The starting design is an antibody Fv modelled against a BlaI/MecI/CopY family transcriptional regulator from an Acidimicrobiales bacterium. Residues are numbered sequentially along each chain shown, not by an antibody convention, and binder positions are marked heavy or light.

Target sequence, possibly a single domain of the protein: MGALEKAVMDVVWTDGGWMAPGEVHALLASERGLAYTTVTTVMVRLFDKGRLERRKDGRAFAYHPTSTRTEWAAAQMDQALGAVVDRRSTLTHFLDRLDDADRTQIRRMLIAKEHS

Starting design: VH: DVQLQESGPSLVKPSQTLSLTCSVTGDDNRHNKSSWIRKFPGNRLEYMGYVNYRGSAQYNPSLKSRISITRDTSKNQYYLDLNSVTTEDTATYYCANDGFKYWGQGTLVTVSA VL: DIVLTQSPATLSVTPGNSVSLSCRASQSVGAFLHWYQQKSHESPRLLIKYAKLRDSGIPSRFRGRGRGTRFRLSINSVETEDFGMYFCQQSISRPVTFGGGTKLEIK

In silico complex, binder last:
């Protein structure tokens, strides 16, 4: 996902609702010199890729993410794991990179699944 | 345009469950989410939570042990249940759409013995 | 929770004069700050979204500005219909929180 596509997705995920391109542009333009049409083009591309859904809202479209930030991150993790041959080593390296809080939480989640 | 209307009892006794309904009419109900907000005497507003069009709910942590927000898509209705109420739950209760552009008229609920 | 502090608590103004209302956040909200008007016996009305975008149908005399932790709502040439409560609201962090409000009243 390109840098501007990620910036747009970060805005729509933070909002959590339906956003018009003008609203996304206003949030991004204060930190960047972006044209309105550039933002609109990116949002249409994200819609075409299935990352956004849209609805007609007056004379323009409003957009909503098709997944949460965490659902998208989990899908990226699954794709990465599915692409490797040595899953055990890959998971070991991933777990070694986690901070203590995340590692502790994963341990709790795994224990809870065993007792459900 | 989207229209929202709160309904339910105006008086609830302490320790009971406050139950309210939000009826929604208008455009694109399939993708709407509905939020509940309350206004206490003294004009303090408190966001309570929402349920989205997929039925997933999120709650203000201050209410999480007492609150349930659900929906009925066939009726386009959203429901608030607040358990174990006290007089401090006396407020005007609103439902609103995502973005808080459209609000219901509000319903005053008094919690009194 | 992000605390939004509005000042002044009450603002008295003669119609035709201009005013500015303040909202301060306890931590940065970026531009995810919104303004509402609530008149007596009415529901809140969205005025400004994302710090500076007027909602459709909102008169141009309402202007929002700010970013981060400090925000203002300006009303140029206040009209009699503008009197009531004004609230700011942040949407960057859960739970969503509102300011305590500013009452705009006739002088």
């Amino acid at each position: 996902m390109g840098a501007l596509e990620k910036a747009v997705m970060d805005v729509v995920w933070t909002d959590g609702g339906w956003m018009a391109p003008g609203e996304v542009h206003a949030l991004l333009a204060s930190e960047r010199g972006l044209a309105y049409t550039t933002v609109t083009t990116v949002m249409v591309r994200l819609f075409d890729k299935g990352r956004l859904e849209r609805r007609k809202d007056g004379r323009a479209f409003a957009y909503h993410p098709t997944s949460t930030r965490t659902e998208w991150a989990a899908a990226q993790m699954d794709q990465a794991l599915g692409a490797v041959v040595d899953r055990r080593s890959t998971l070991t390296h991933f777990l070694d990179r986690l901070d203590d809080a995340d590692r502790t939480q994963i341990r709790r989640m795994l224990i809870a699944k065993e007792h459900s | 345009d989207v229209q929202l209307q709160e309904s339910g009892p105006s008086l609830v006794k302490p320790s009971q469950t406050l139950s309210l309904t939000c009826s929604v009419t208008g455009d694109d109900n399939r993708h709407n989410k509905s939020s509940w907000i309350r206004k206490f005497p003294g004009n303090r507003l408190e966001y309570m939570g929402y349920v989205n069009y997929r039925g997933s709910a999120q709650y203000n942590p201050s209410l999480k042990s007492r609150i349930s927000i659900t929906r009925d898509t066939s009726k386009n209705q959203y429901y608030l249940d607040l358990n174990s109420v006290t007089t401090e739950d006396t407020a005007t209760y609103y439902c609103a759409n995502d973005g808080f552009k459209y609000w219901g008229q509000g319903t005053l609920v008094t919690v009194s013995a | 929770d992000i605390v939004l502090t509005q000042s002044p608590a009450t603002l008295s103004v003669t119609p035709g004069n201009s005013v500015s209302l303040s909202c301060r956040a306890s931590q940065s909200v970026g531009a995810f700050l919104h303004w509402y008007q609530q008149k007596s016996h009415e529901s809140p009305r969205l005025l400004i979204k994302y710090a500076k975008l007027r909602d459709s149908g909102i008169p141009s005399r309402f202007r929002g500005r700010g970013r981060g932790t400090r925000f203002r709502l300006s009303i140029n040439s206040v009209e009699t219909e503008d009197f009531g409560m004004y609230f700011c609201q942040q949407s960057i962090s859960r739970p969503v929180t509102f300011g305590g409000g500013t009452k705009l009243e006739i002088k």

The light chain lies across helical parts of the target. Light F32 rests on target T14, D15 and L27, while light Y50 hydrogen-bonds to D15 and lies against D15, M19, E23 and L27. Light L53 covers target E23 and A26, and the framework residues light K49 and R67 form salt bridges with target E23 and E31, respectively.

The heavy chain makes mostly polar contacts. Heavy H31 leans on target W18, and heavy N32 and Y53 hydrogen-bond to target R55 and E53. Heavy K33 and R54 reach the target backbone at G16 and T66.

Every structure and outcome here comes from computation, and none has been confirmed by experiment. Each variant is built on, and compared with, the best design so far, called the incumbent.

## Heavy R30T

Heavy R30T leaves predicted affinity about where it was. In this pose, neither the arginine nor the threonine at this CDR-H1 position holds a steady contact with the target. Giving up the long, charged side chain therefore appears to cost little, and the starting design remains the incumbent.

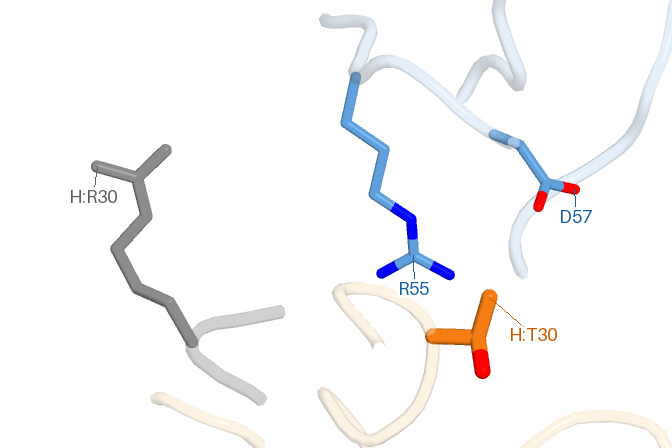
Heavy R30T near target R55 and D57, with the old binder laid onto the new pose, the old side chain in gray, the new one in orange and target residues in blue. In every panel, a dashed line is a polar contact in that particular model; the text follows the consensus of the predictions, so the two can differ.

## Light F32Q

Given light F32Q, the variant is expected to fall far short of the incumbent in binding. The CDR-L1 phenylalanine lies on target T14, D15 and L27, whereas the glutamine variant cannot be placed with confidence. A flexible, polar amide is probably a poor substitute for a flat, nonpolar ring on this surface. The phenylalanine stays.

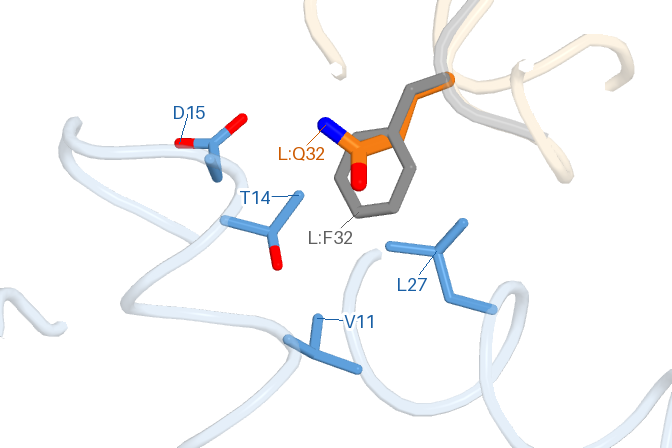
Light F32Q beside target V11, T14, D15 and L27, with the variant laid onto the earlier pose.

## Heavy D28E/light F32M

With heavy D28E/light F32M, the binder is predicted to hold the target far less avidly. Heavy D28, in CDR-H1, has no lasting contact to lose, so suspicion falls on the missing ring, although the mutations are not tested separately. Methionine is hydrophobic but lacks phenylalanine's rigid face, and no reliable pose emerges. Neither mutation is kept.

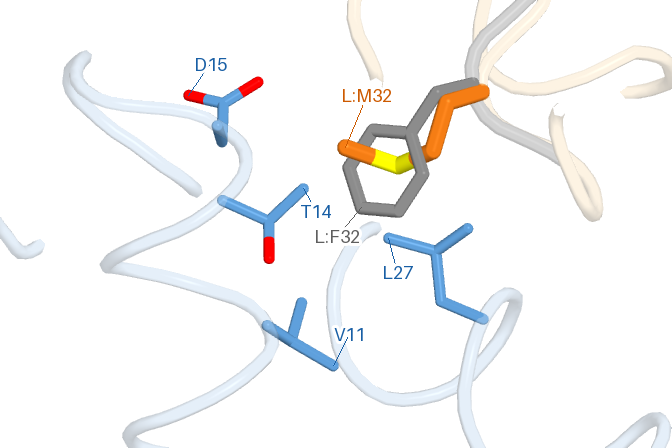
Light F32M beside target V11, T14, D15 and L27, with the variant laid onto the earlier pose.

## Light S91R

Upon light S91R, the modelled complex becomes more favorable. The CDR-L3 serine only grazes target T14, and the arginine only grazes D15, while heavy K33 loses its hydrogen bond to the target G16 backbone. A positive charge may suit this acidic neighborhood, but no salt bridge appears, and the contacts do not explain the gain. This variant becomes the incumbent.

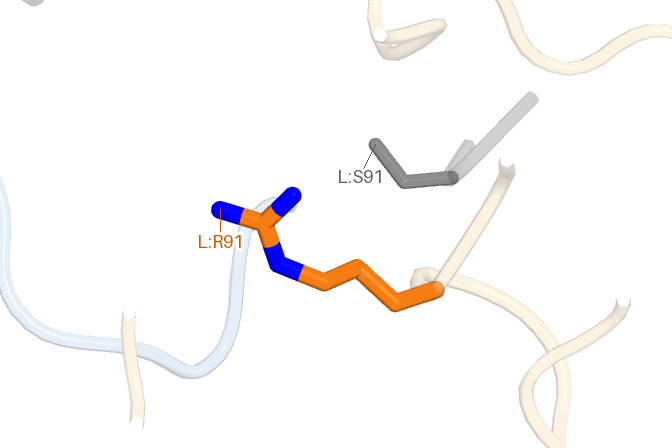
Light S91R, with no target residue close enough to be drawn.

## Heavy R54Y/D98W

Compared with the incumbent, heavy R54Y/D98W produces looser predicted binding. In CDR-H2, heavy R54 no longer has a steady partner, and tyrosine finds none. In CDR-H3, heavy D98 forms a salt bridge with target R55, which tryptophan exchanges for a hydrogen bond to the target D15 backbone. Loss of the charge pair is a plausible cause, though either mutation could contribute. Both are discarded.

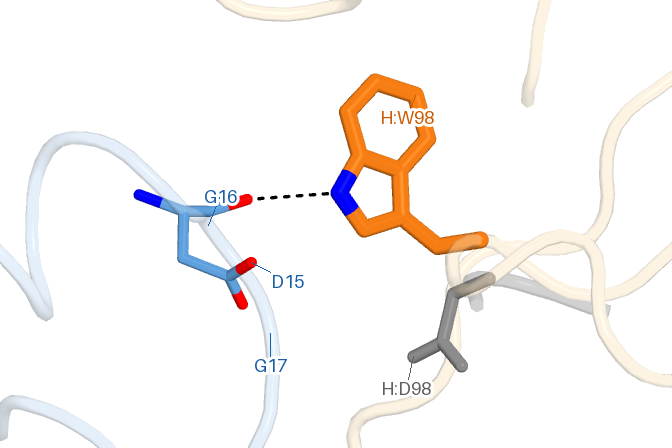
Heavy D98W near target D15, G16 and G17, with the old binder laid onto the new pose.

## Heavy H31R

For heavy H31R, computed affinity is essentially maintained. The CDR-H1 histidine lies against target W18 and R55 and makes a backbone hydrogen bond to R55. Arginine keeps the W18 contact but trades those with R55 for a salt bridge to target E53. The exchange seems roughly even, and the incumbent stands.

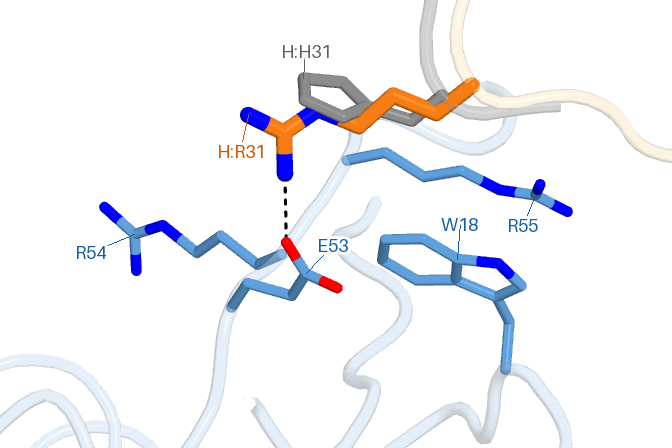
Heavy H31R among target W18, E53, R54 and R55.

## Light F32G

The light F32G variant is expected to bind far more weakly than the incumbent. Glycine removes the whole side chain that covers target T14, D15 and L27, and the model no longer settles on a dependable pose. Together with the glutamine result, this suggests that the ring helps seat the Fv. The mutation is dropped.

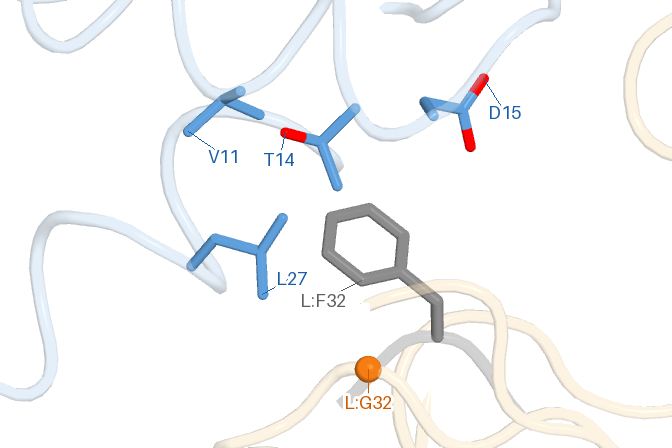
Light F32G beside target V11, T14, D15 and L27.

## Heavy N32D/light G30R

With heavy N32D/light G30R, the model suggests that the binder may well hold the target more avidly. In CDR-H1, the asparagine's hydrogen bond to target R55 becomes a salt bridge from aspartate, which also hydrogen-bonds to target W18. In CDR-L1, a glycine without steady contacts gives way to an arginine that pairs with target D10 and E31.

Each mutation sets a charge against its opposite, which plausibly accounts for the gain, but their shares cannot be separated. Both are carried forward.

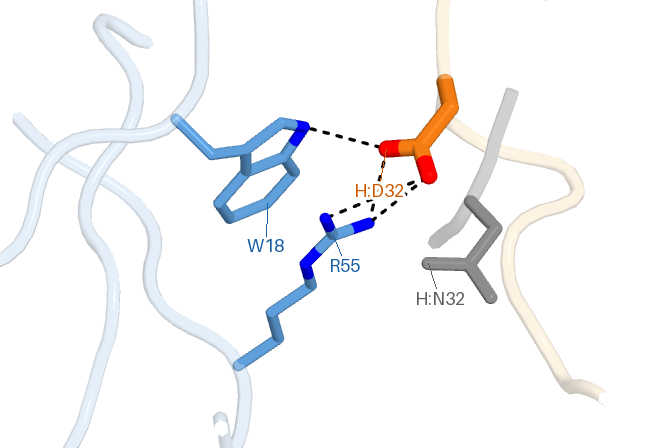
Heavy N32D beside target W18 and R55.

## Heavy K33N

Upon heavy K33N, the complex is predicted to form about as readily as before. The lysine in CDR-H1 is again bonded to the target G16 backbone, and asparagine makes the same hydrogen bond, so the charge seems dispensable. Heavy H31 gains contacts with target W18, and heavy Y53 with target E53, without a net benefit. The incumbent is retained.

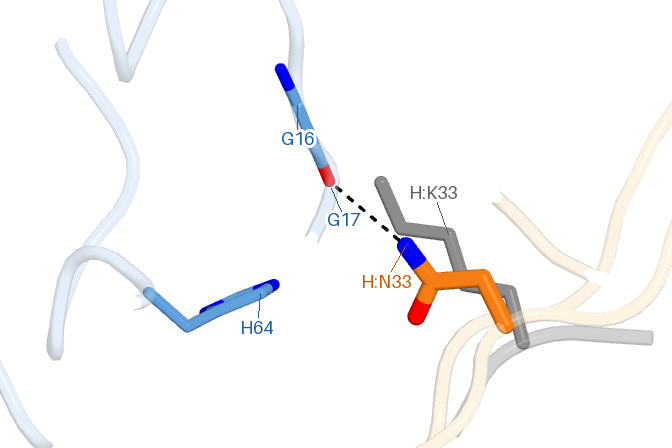
Heavy K33N near target G16, G17 and H64.

## Light I92V

Light I92V yields predicted binding equivalent to the incumbent's. Both branched, nonpolar side chains rest on target T14, so this CDR-L3 position apparently tolerates the loss of a carbon. Elsewhere, light R30 gains a hydrogen bond to T14 and light L53 loses its contact with target A26. Isoleucine is kept.

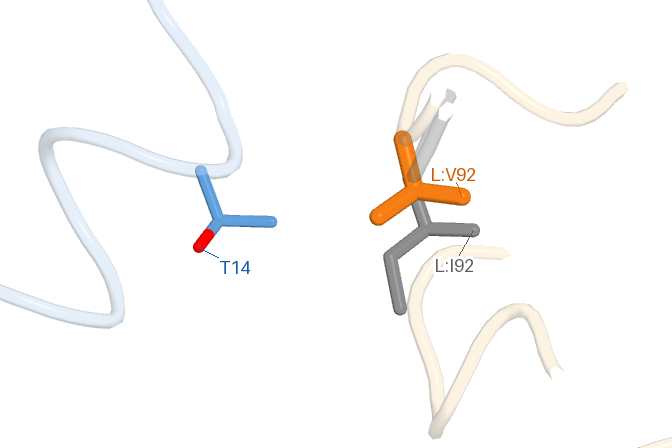
Light I92V beside target T14.

## Light F32T/I92D

For light F32T/I92D, computed affinity worsens sharply. In the incumbent, light F32 spans target V11, T14, D15 and L27, and light I92 also rests on T14. The variant has no trustworthy pose. Threonine is probably too small to replace the ring, and aspartate brings negative charge toward an acidic helix, but the damage cannot be apportioned. Both are rejected.

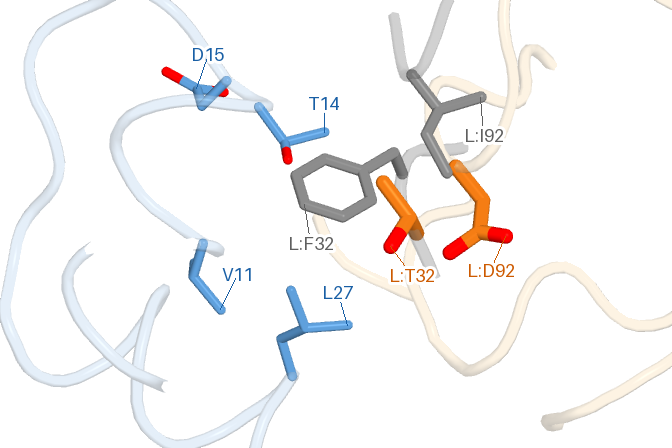
Light F32T/I92D beside target V11, T14, D15 and L27.

## Light Y50E

Given light Y50E, predicted binding falls far below that of the incumbent. The CDR-L2 tyrosine combines a hydrogen bond to target D15 with packing against D15, M19, E23 and L27. With glutamate, the binder's placement becomes uncertain. Removing the ring and putting a carboxylate near D15 and E23 probably sacrifices packing and adds repulsion at once. The tyrosine stays.

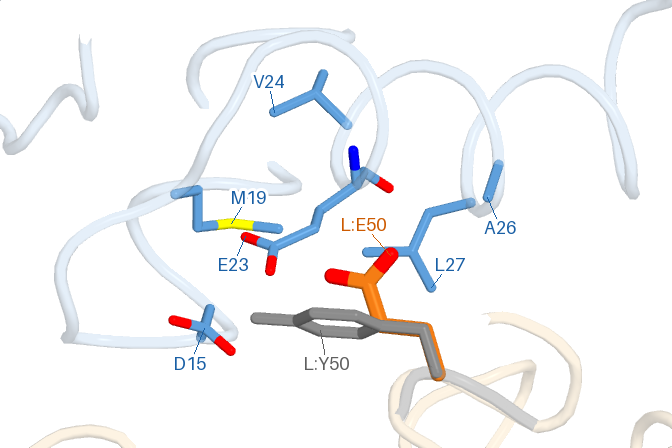
Light Y50E near target D15, M19, E23 and L27, with the variant laid onto the earlier pose.

## Light A31G

With light A31G, the binder is expected to hold the target more avidly. The CDR-L1 alanine only brushes target L27 and S30, and glycine brushes L27 alone, while heavy R30 comes to lie on target W18. Removing the methyl group may let the loop or the whole Fv settle differently, although the local contacts offer no clear explanation. This variant becomes the incumbent.

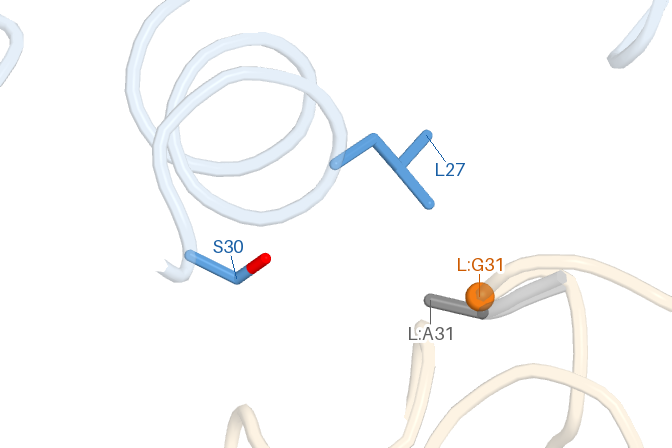
Light A31G near target L27 and S30.

## Light D55E

Upon light D55E, the modelled complex is about as favorable as before. Neither acid engages the target steadily from this CDR-L2 position. Heavy D32 regains a salt bridge with target R55 that had lapsed, and heavy R30 loses its packing on target W18, changes that may offset each other. The incumbent is unchanged.

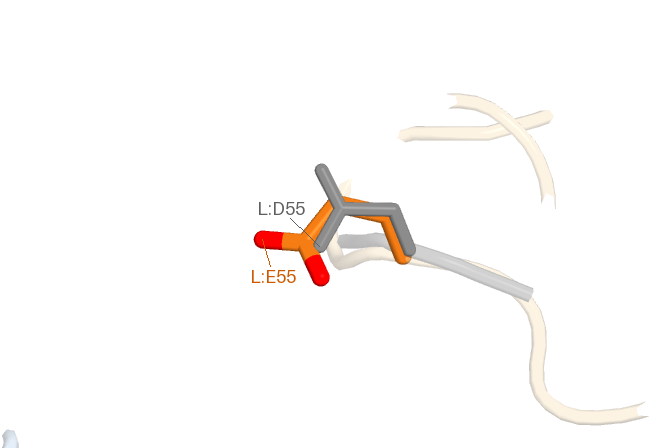
Light D55E, with no target residue close enough to be drawn.

## Heavy R30K/light F32L

Compared with the incumbent, heavy R30K/light F32L produces far looser predicted binding. Heavy R30 by now lies on target W18 and forms salt bridges with E23 and D57, whereas lysine merely skims target E53. Leucine at light 32 still meets target T14, D15 and L27 but misses V11. Heavy N29 also loses its backbone hydrogen bond to target R55, and new contacts from heavy H31 to target E53 and heavy R54 to target E71 do not compensate.

Either mutation could be responsible, since the earlier tolerance of heavy R30T belongs to a pose in which the arginine was unengaged. Neither is adopted.

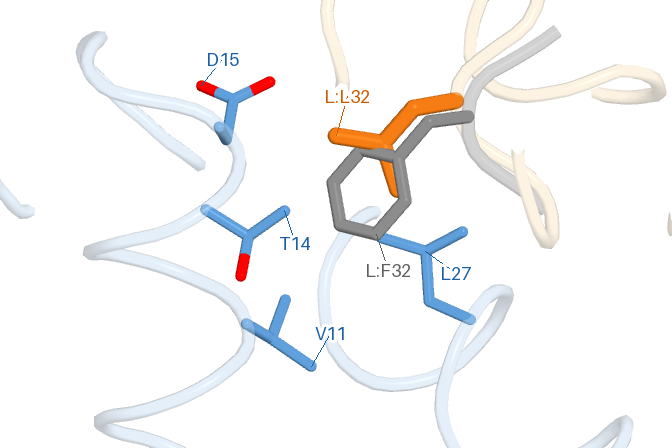
Light F32L beside target V11, T14, D15 and L27.

## The resulting design

The best design overall carries heavy N32D and light G30R/A31G/S91R. It is predicted to bind far better than the start, with moderate confidence in the modelled interface.

Final design: VH: DVQLQESGPSLVKPSQTLSLTCSVTGDDNRHDKSSWIRKFPGNRLEYMGYVNYRGSAQYNPSLKSRISITRDTSKNQYYLDLNSVTTEDTATYYCANDGFKYWGQGTLVTVSA VL: DIVLTQSPATLSVTPGNSVSLSCRASQSVRGFLHWYQQKSHESPRLLIKYAKLRDSGIPSRFRGRGRGTRFRLSINSVETEDFGMYFCQQRISRPVTFGGGTKLEIK

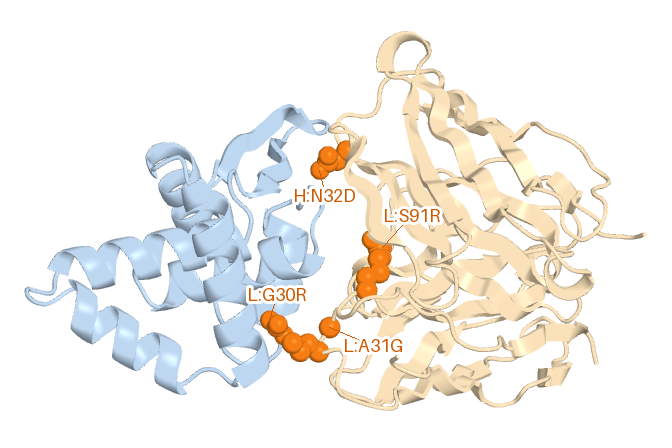
The final complex, with the target in pale blue, the binder in pale orange and side chains that differ from the start as orange spheres.

## What the target wants

The predictions favor aromatic side chains at light 32 and 50, over the target surface formed by V11, T14, D15, M19, E23 and L27. Every variant lacking light F32 fares far worse, although only glutamine and glycine are tested alone. Tyrosine at light 50 supplies both a ring and a hydrogen bond to target D15. Beside these, light 92 accepts isoleucine or valine against target T14, light L53 and K52 cover target A26, and glycine is preferred to alanine at light 31.

Around this core, the models favor complementary charge. In the final pose, light R30 pairs with target D10, light K49 with target E23, and heavy R30 with target E23 and D57 while resting on W18. Arginine is also favored at light 91, for reasons that remain unclear. Heavy N29 lies along the target strand from R55 to D57. Acids at heavy 32 and 98 can pair with target R55, but these bridges vary between poses and neither is isolated as a cause.

The predictions argue against replacing either light-chain ring, especially with a small or polar residue, and against placing an acid near target D15 and E23. They also counsel checking the current pose before altering an apparently idle residue such as heavy R30.